Minibinder design review: the toxin RelE

The starting design was a 92-residue minibinder that laid a β-sheet and its acidic loops against the addiction module toxin RelE. Nothing was measured at the bench: every structure and outcome described here came from computational prediction.

Target sequence: MRVISKKKLKDFWRVHPDAEQQLRAWYTKTKYAQWTTPTDVKADYRNASFIANNRVIFNIKGNNYRLVAAINYSFSVVYIRFVGTHKEYDQIDVSTV

Starting design: GKFEVVEIEIDEYEEDEDNPKVDAVAFVENESKKYLLILDDDDDEEPVLEIRKGPKATYYKSKSLARKLRKLAKKDIEKFQKEAIKLVEKLQ

In silico complex, binder last:
């Protein structure tokens, strides 16, 4: 997939160093993934949640961190919309980020 | 047919008016064709403007154009959309 962008992940783990290893793993796996349907995503990330407006929620480092991405399967694009703690996640409207 | 921007997403990272850091996607389509413009601001690499027709990338690399579009995305979204349409029209 074309992931937009690694900068969001780097900016986040600069403040949360314990997220770096798993965010790098997520980035690498997603970059080389060929997801054409939500089923493909769920095969790689069984705990992923699918919500309105083509958002997918990934759990990073257990329940410590949440990553929200908008996925366009026709263009093979994963656009990172949000990365944060579970507390920060509870305060956003995931469908509009 | 006439191309239109049907969806746009813009993320700004820093408050630099002369060189803003921006990630952007713009979906540009007409009755028969769909394109995606990607403006990416990766810390490790130069700003990249990418135009896609589908899952395959068509690279349109121009530092000056990418910088122009980043400024427009921050300051004048209507002009950004017009420039995105012009770029897609040039591919016809």

The binder's first strand met the target's Tyr79 and Arg81. Binder Glu9 rested on the tyrosine and formed a salt bridge with the arginine, while binder Asp11 hydrogen-bonded to Tyr79 and paired with both Arg81 and the target's Lys8. On the second and third strands, Asp23, Val25, Phe27, Leu36 and Ile38 covered a largely nonpolar patch made of the target's Ile4, Phe75, Val77 and Tyr79. Binder Asp40 and Glu50 paired with the target's Arg2, and the loop residues Tyr13, Asp43 and Asp44 faced a basic target helix bearing Lys7, Lys8, Lys10 and Arg14.

(1) The first mutant combined Y13D, L36A and R52Y, and it ranked far worse than the starting design. Binder Tyr13 had lain against the target's Lys7 and Lys8; aspartate paired with Lys7 but sat near the target's own Asp11, a like charge. Alanine at 36 still touched target Phe75 but no longer reached Val77. Tyrosine at 52 replaced a like-charge approach to target Arg2 with a hydrogen bond, but gave up the arginine's contact with Phe75 and its bond to that residue's backbone. Thinner coverage of the nonpolar patch may have mattered, though no single swap could be blamed.

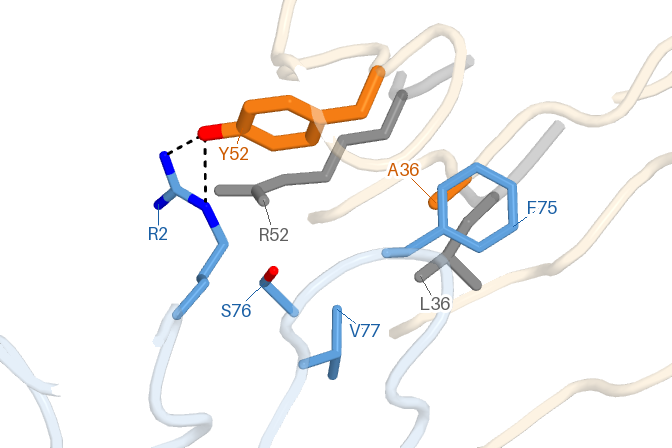
R52Y and L36A beside target Arg2, Phe75, Ser76 and Val77, with old side chains in gray, new ones in orange and target residues in blue. The close-ups each come from a single predicted structure, whose polar contacts are dashed; the description keeps to bonds found in a majority of the models.

(2) Together, D11Y, K21D and Y35M were predicted to weaken binding. Tyrosine at binder position 11 lay against target Ile4, abandoning the aspartate's salt bridges to Lys8 and Arg81 and its hydrogen bond to Tyr79. Position 21 had no lasting target contact with either side chain, and position 35 only grazed target Phe75. The lost polar network was the likeliest cause, since a neutral ring cannot stand in for a carboxylate between basic residues, but the swaps were not separated.

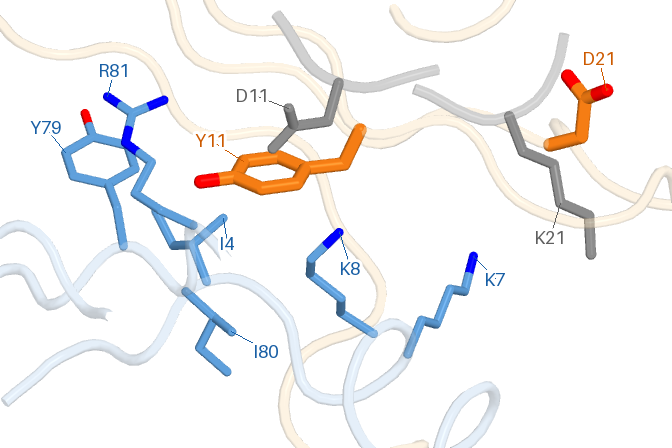
D11Y and K21D, shown with target Ile4, Lys7, Lys8, Tyr79, Ile80 and Arg81.

(3) Y60F left the ranking about where it was. This residue on the binder's fifth strand had no stable contact with the target, with or without its hydroxyl. The starting design remained the running best.

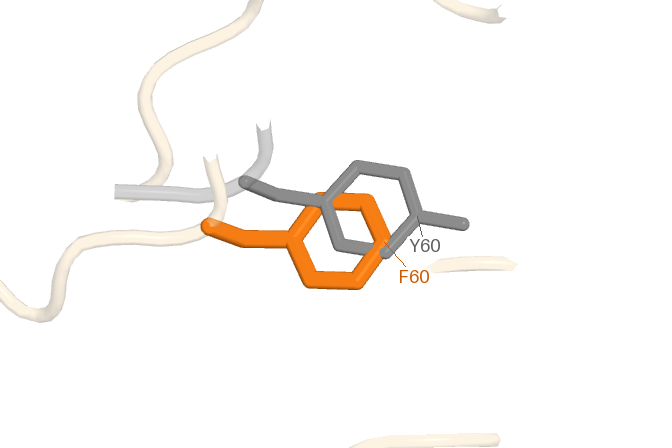
Y60F, with no target residue near enough to draw.

(4) With D43E, predicted binding was essentially unchanged. In this binder loop, glutamate kept the salt bridges to the target's Lys7 and Arg14 and stayed close to the target's Asp11. The longer side chain preserved both the attraction and the repulsion, and the swap was not kept.

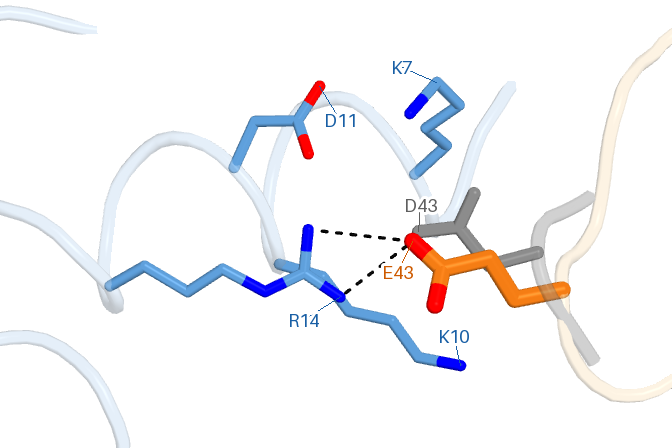
D43E among target Lys7, Lys10, Asp11 and Arg14.

(5) L36W brought a large predicted loss. Leucine on the binder's third strand had touched both Phe75 and Val77 of the target, whereas tryptophan touched only Phe75. Some contacts formed elsewhere, but binder Asp11 lost its links to target Tyr79 and Arg81, and binder Asp44 lost target Lys10. The bulky indole probably fitted this spot poorly and disturbed the seating of the sheet. Like the smaller alanine in mutant 1, it missed Val77.

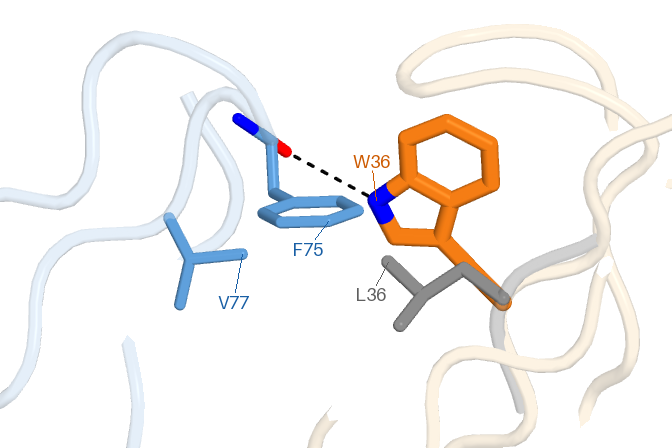
L36W with target Phe75 and Val77, the old binder superposed on the new pose.

(6) The swap K21E was predicted to strengthen binding. Lysine in this binder loop had made no lasting target contact, while glutamate lay along the target's Lys7 and formed a salt bridge with it. Reversing a positive charge beside a basic helix plausibly explained the gain, and length may have helped, since aspartate had made no such contact in mutant 2. Binder Asp43 also picked up target Tyr27 and Lys31, although other contacts lapsed, including the backbone hydrogen bond between binder Asp23 and target Tyr79. This mutant became the running best.

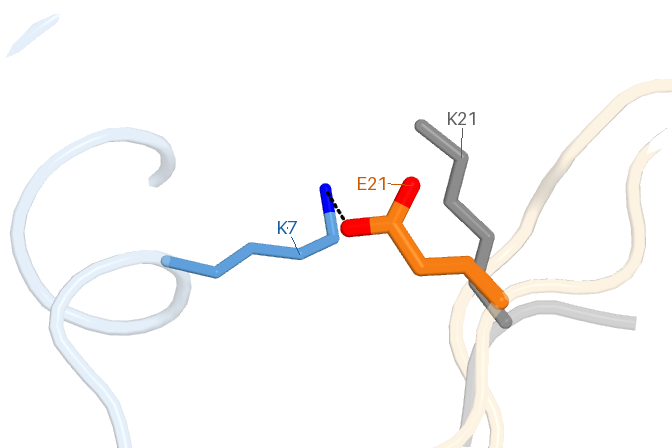
K21E next to target Lys7.

(7) D23S ranked about level with the running best. Aspartate on the binder's second strand had touched target Ile4 and hydrogen-bonded to Ser5, and serine only brushed those residues and Tyr79. Binder Tyr13 came against target Ser5, while binder Asp11 lost its salt bridge to target Lys8. The gains and losses may have balanced, and the aspartate did not appear essential, though it was retained.

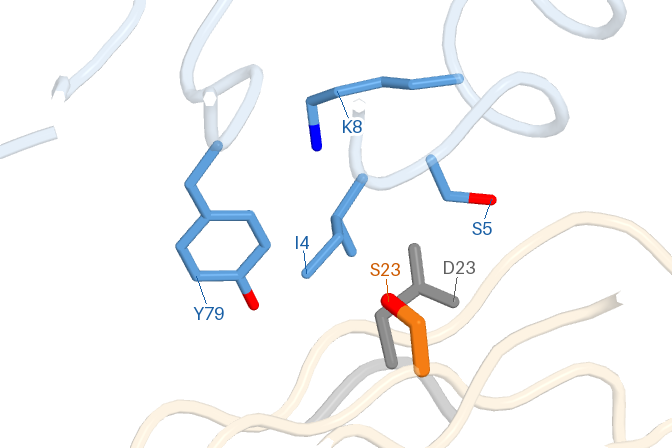
D23S near target Ile4, Ser5, Lys8 and Tyr79.

(8) I38F was predicted to impair binding severely. Isoleucine on the binder's third strand had contacted target Arg2 and Ile4; phenylalanine kept only Arg2, and the binder shifted on the target. Binder Asp11 lost its bonds to target Tyr79 and Arg81, and binder Tyr13 left target Lys8. The rigid ring seemed unable to nestle against Ile4 as the compact, branched side chain had, with consequences across the interface.

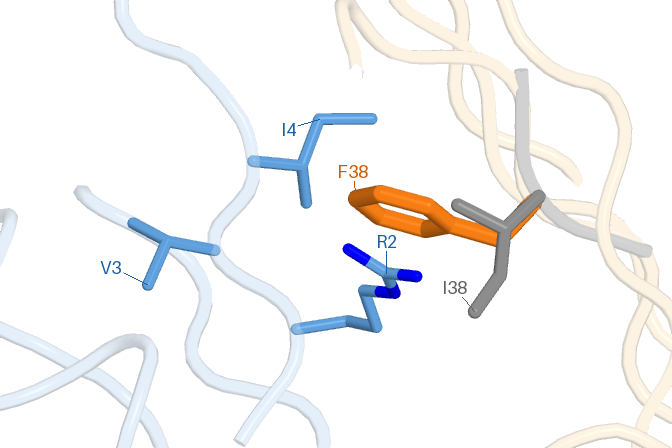
I38F with target Arg2, Val3 and Ile4, the old binder overlaid on the new pose.

(9) The mutant carrying D11P ranked far below the running best. Proline at binder position 11 still touched target Tyr79, but could supply neither the hydrogen bond to it nor the salt bridges to Lys8 and Arg81. Nearby, binder Tyr13 came away from target Lys7 and Lys8. Proline also lacks a backbone NH and tends to distort strands, which may have added to the cost. Together with mutant 2, this suggested that the site favored a carboxylate.

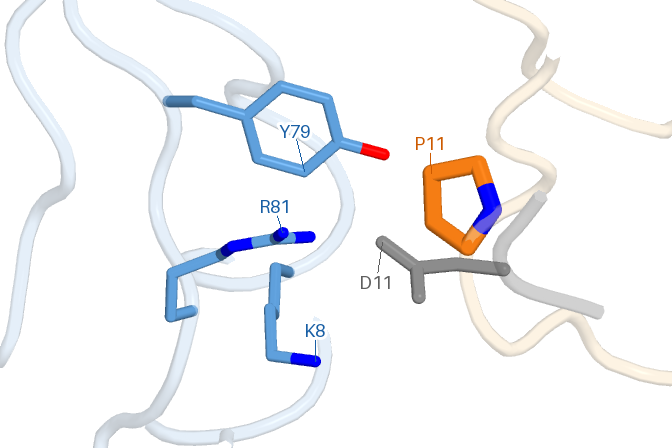
D11P facing target Lys8, Tyr79 and Arg81.

(10) Combining D23Y, L36Y and D43I produced a large predicted loss. The binder could not be placed reliably, so there were no new contacts to interpret. In the running best, binder Asp23 had met target Ile4 and Ser5, Leu36 had met Phe75 and Val77, and Asp43 had met Tyr27 and Lys31. The swaps put large rings into the binding face and removed negative charges opposite a basic surface. Crowding at 36 would agree with mutant 5, but that remained a guess.

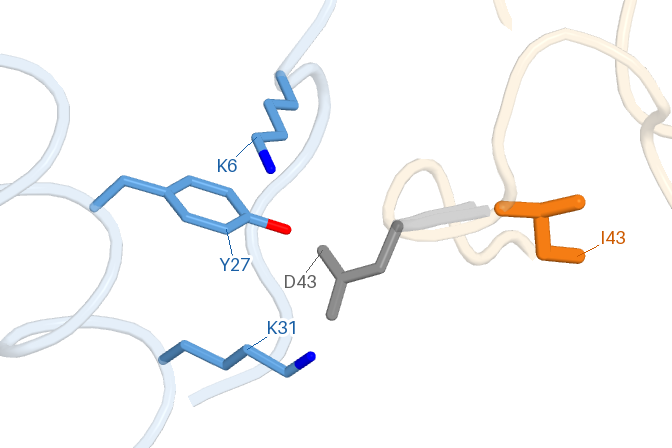
D43I, shown with target Lys6, Tyr27 and Lys31.

(11) For Y35R, the prediction was weaker binding. Both side chains at this position on the binder's third strand merely grazed target Phas75, and the notable change was that binder Glu45 lost a salt bridge to target Lys10. Local contacts did not explain the result. Added positive charge near a basic target, or an effect on the binder's own fold, could have contributed.

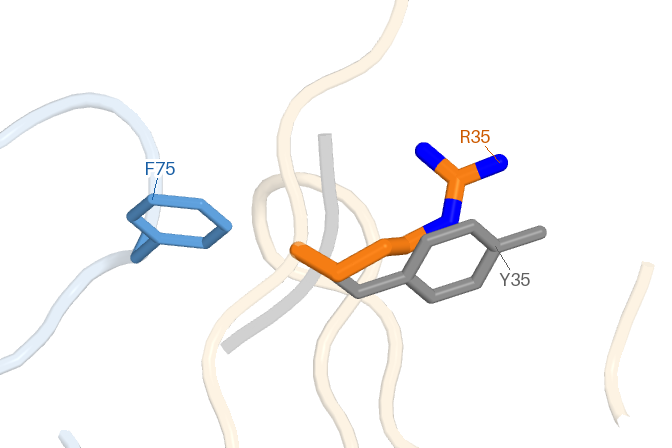
Y35R near target Phe75.

(12) D41A gave a predicted gain. Aspartate in the binder's acidic loop had only skimmed the target's Lys7, whereas alanine settled against it. Binder Asp23 regained its backbone hydrogen bond to target Tyr79, Phe27 returned to target Asn72, and Asp40 lay against target Arg2, while Asp43 let go of target Tyr27 and Lys31. The aspartate had formed no salt bridge, so a small, neutral side chain may have let the loop sit closer at little cost. The swap joined K21E in the running best.

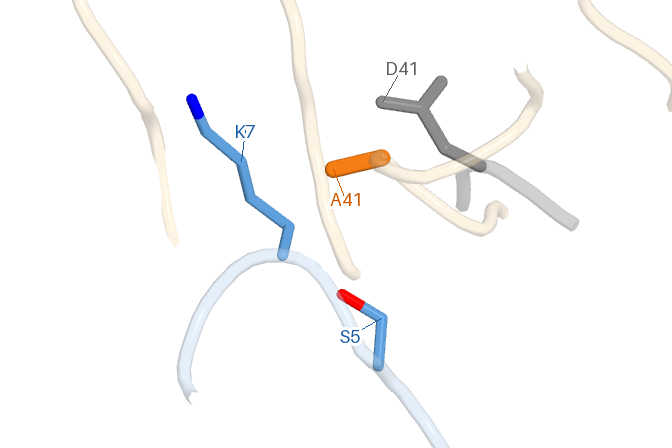
D41A beside target Ser5 and Lys7.

(13) V25T ranked much worse. Threonine on the binder's second strand touched target Tyr79, as valine had, but binder Glu9 lost its contact with that ring and binder Asp11 lost its bonds to Tyr79 and Arg81. The two side chains are nearly the same shape, which pointed to polarity as the cause. A hydroxyl is costly to bury against a nonpolar surface, and it may have unsettled the neighboring polar network.

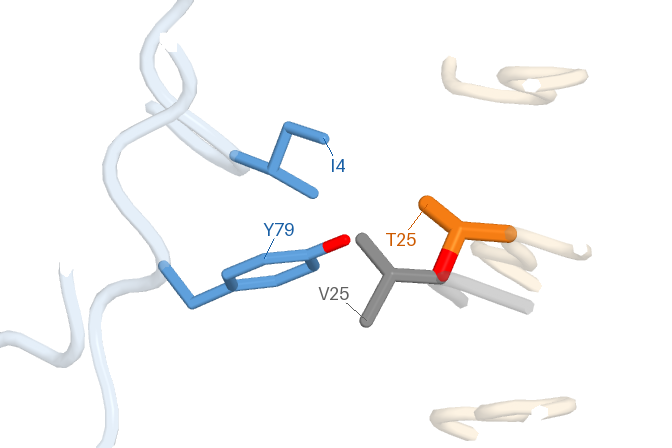
V25T with target Ile4 and Tyr79.

(14) The swaps E12I, Q81K and I85V made no appreciable difference to the ranking. Position 12 on the binder's first strand and positions 81 and 85 on its second helix had no lasting target contact before or after. Binder Asp11 gained a backbone hydrogen bond to target Tyr79 and binder Lys34 met target Phe75, without evident benefit. None of the swaps was kept.

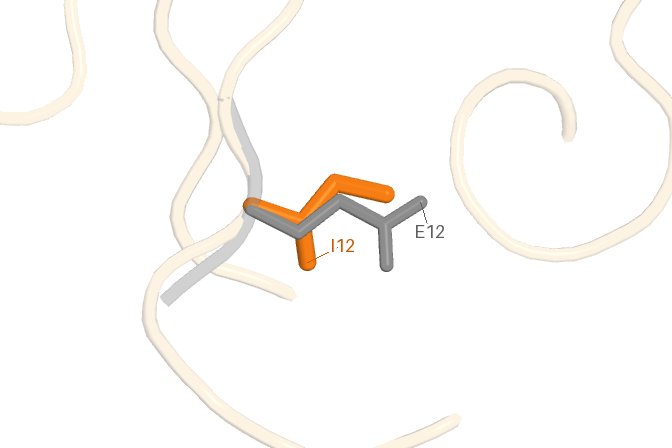
E12I, with no target residue within drawing range.

(15) A57P was predicted to impair binding. Neither residue at this position on the binder's fifth strand held a contact with the target. Even so, binder Ala41 left target Lys7, Asp40 no longer lay against target Arg2, and Asp23 lost its backbone bond to target Tyr79. Any effect was presumably indirect, perhaps through proline straining the sheet that supported the binding face.

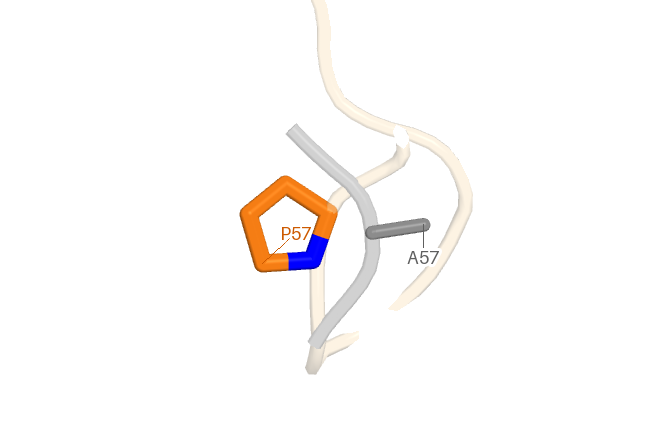
A57P, with no target residue close enough to show.

(16) N19Y had no clear effect on predicted binding. This binder loop position made no persistent target contact as asparagine or as tyrosine, so the added ring apparently found nothing to engage. The running best stood.

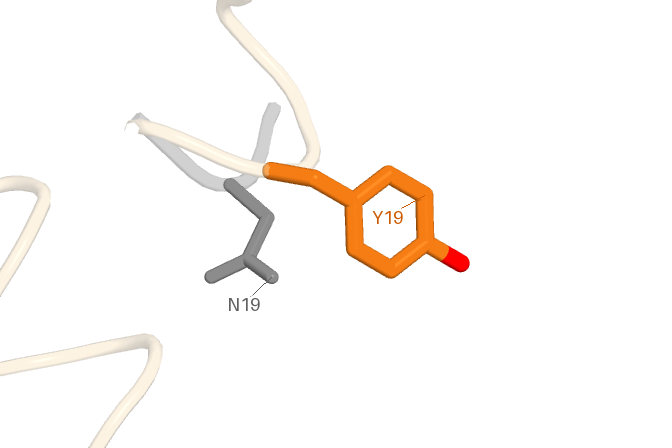
N19Y, with no target residue near enough to appear.

(17) A mutant with V25L, D43E and L49V ranked better. Binder Val25 had touched only target Tyr79, while leucine reached Ile4 as well. Positions 43 and 49 had no stable target contact on either side of the change. The gain came despite the loss of binder Glu9's salt bridge to target Arg81, Asp23's backbone bond to Tyr79 and Phe27's contact with Asn72. Fuller nonpolar packing by leucine was the most plausible reason, consistent with mutant 13, but it was never tested alone. All three swaps entered the running best.

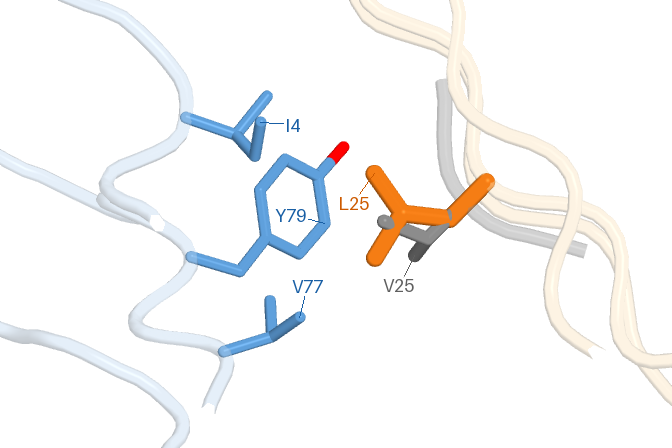
V25L against target Ile4, Val77 and Tyr79.

(18) D23V, A41V and K53R together led to a predicted loss. Valine at binder position 23 touched target Tyr79 in place of the aspartate's contact with Ile4 and hydrogen bond to Ser5. Valine at 41 stayed against target Lys7, and position 53 only grazed target Phe75 either way. Binder Glu21 lost its salt bridge to target Lys7, and binder Asp42 lost target Lys6 and Lys10. The larger residue at 41 may have disturbed the loop, though the effects could not be separated.

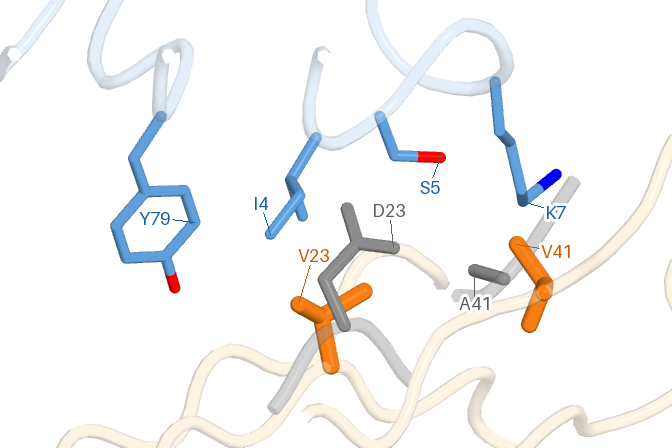
D23V and A41V, shown with target Ile4, Ser5, Lys7 and Tyr79.

The best design overall was mutant 17, which differed from the start by K21E, V25L, D41A, D43E and L49V. It ranked far better than the starting design, and its interface was predicted with confidence.

Final design: GKFEVVEIEIDEYEEDEDNPEVDALAFVENESKKYLLILDADEDEEPVVEIRKGPKATYYKSKSLARKLRKLAKKDIEKFQKEAIKLVEKLQ

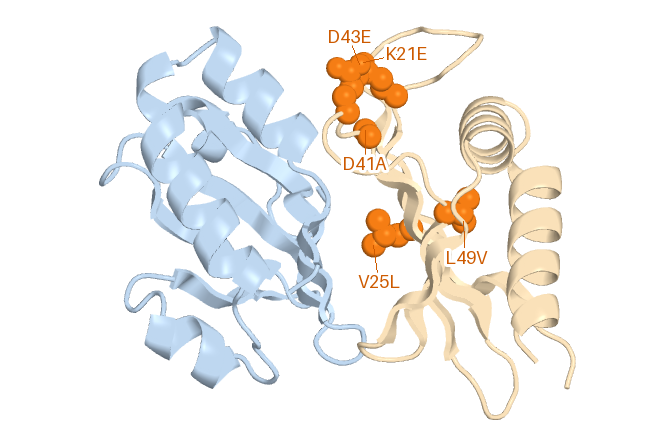
The final complex, with the target in pale blue, the binder in pale orange and side chains that differ from the start as orange spheres.

The predictions favored a binder that covered the target's Ile4, Phe75, Val77 and Tyr79 with well-fitted nonpolar side chains: leucine at binder positions 25 and 36 and isoleucine at 38, flanked by Phe27. They also favored aspartate at binder position 11, linking target Lys8, Tyr79 and Arg81; its bonds to Tyr79 and Arg81 disappeared in several of the worst mutants. Around this core, acids did well where they reached a partner, as binder Glu21 did with target Lys7, Asp42 and Asp44 with Lys10, and Asp40 and Glu50 with Arg2. Negative charge was not useful everywhere, since alanine was preferred to an unpaired aspartate at 41. The swaps to avoid were large rings at 36 or 38, a polar residue at 25, arginine at 35 and proline in the strands, while swaps confined to positions away from the target brought no predicted gain.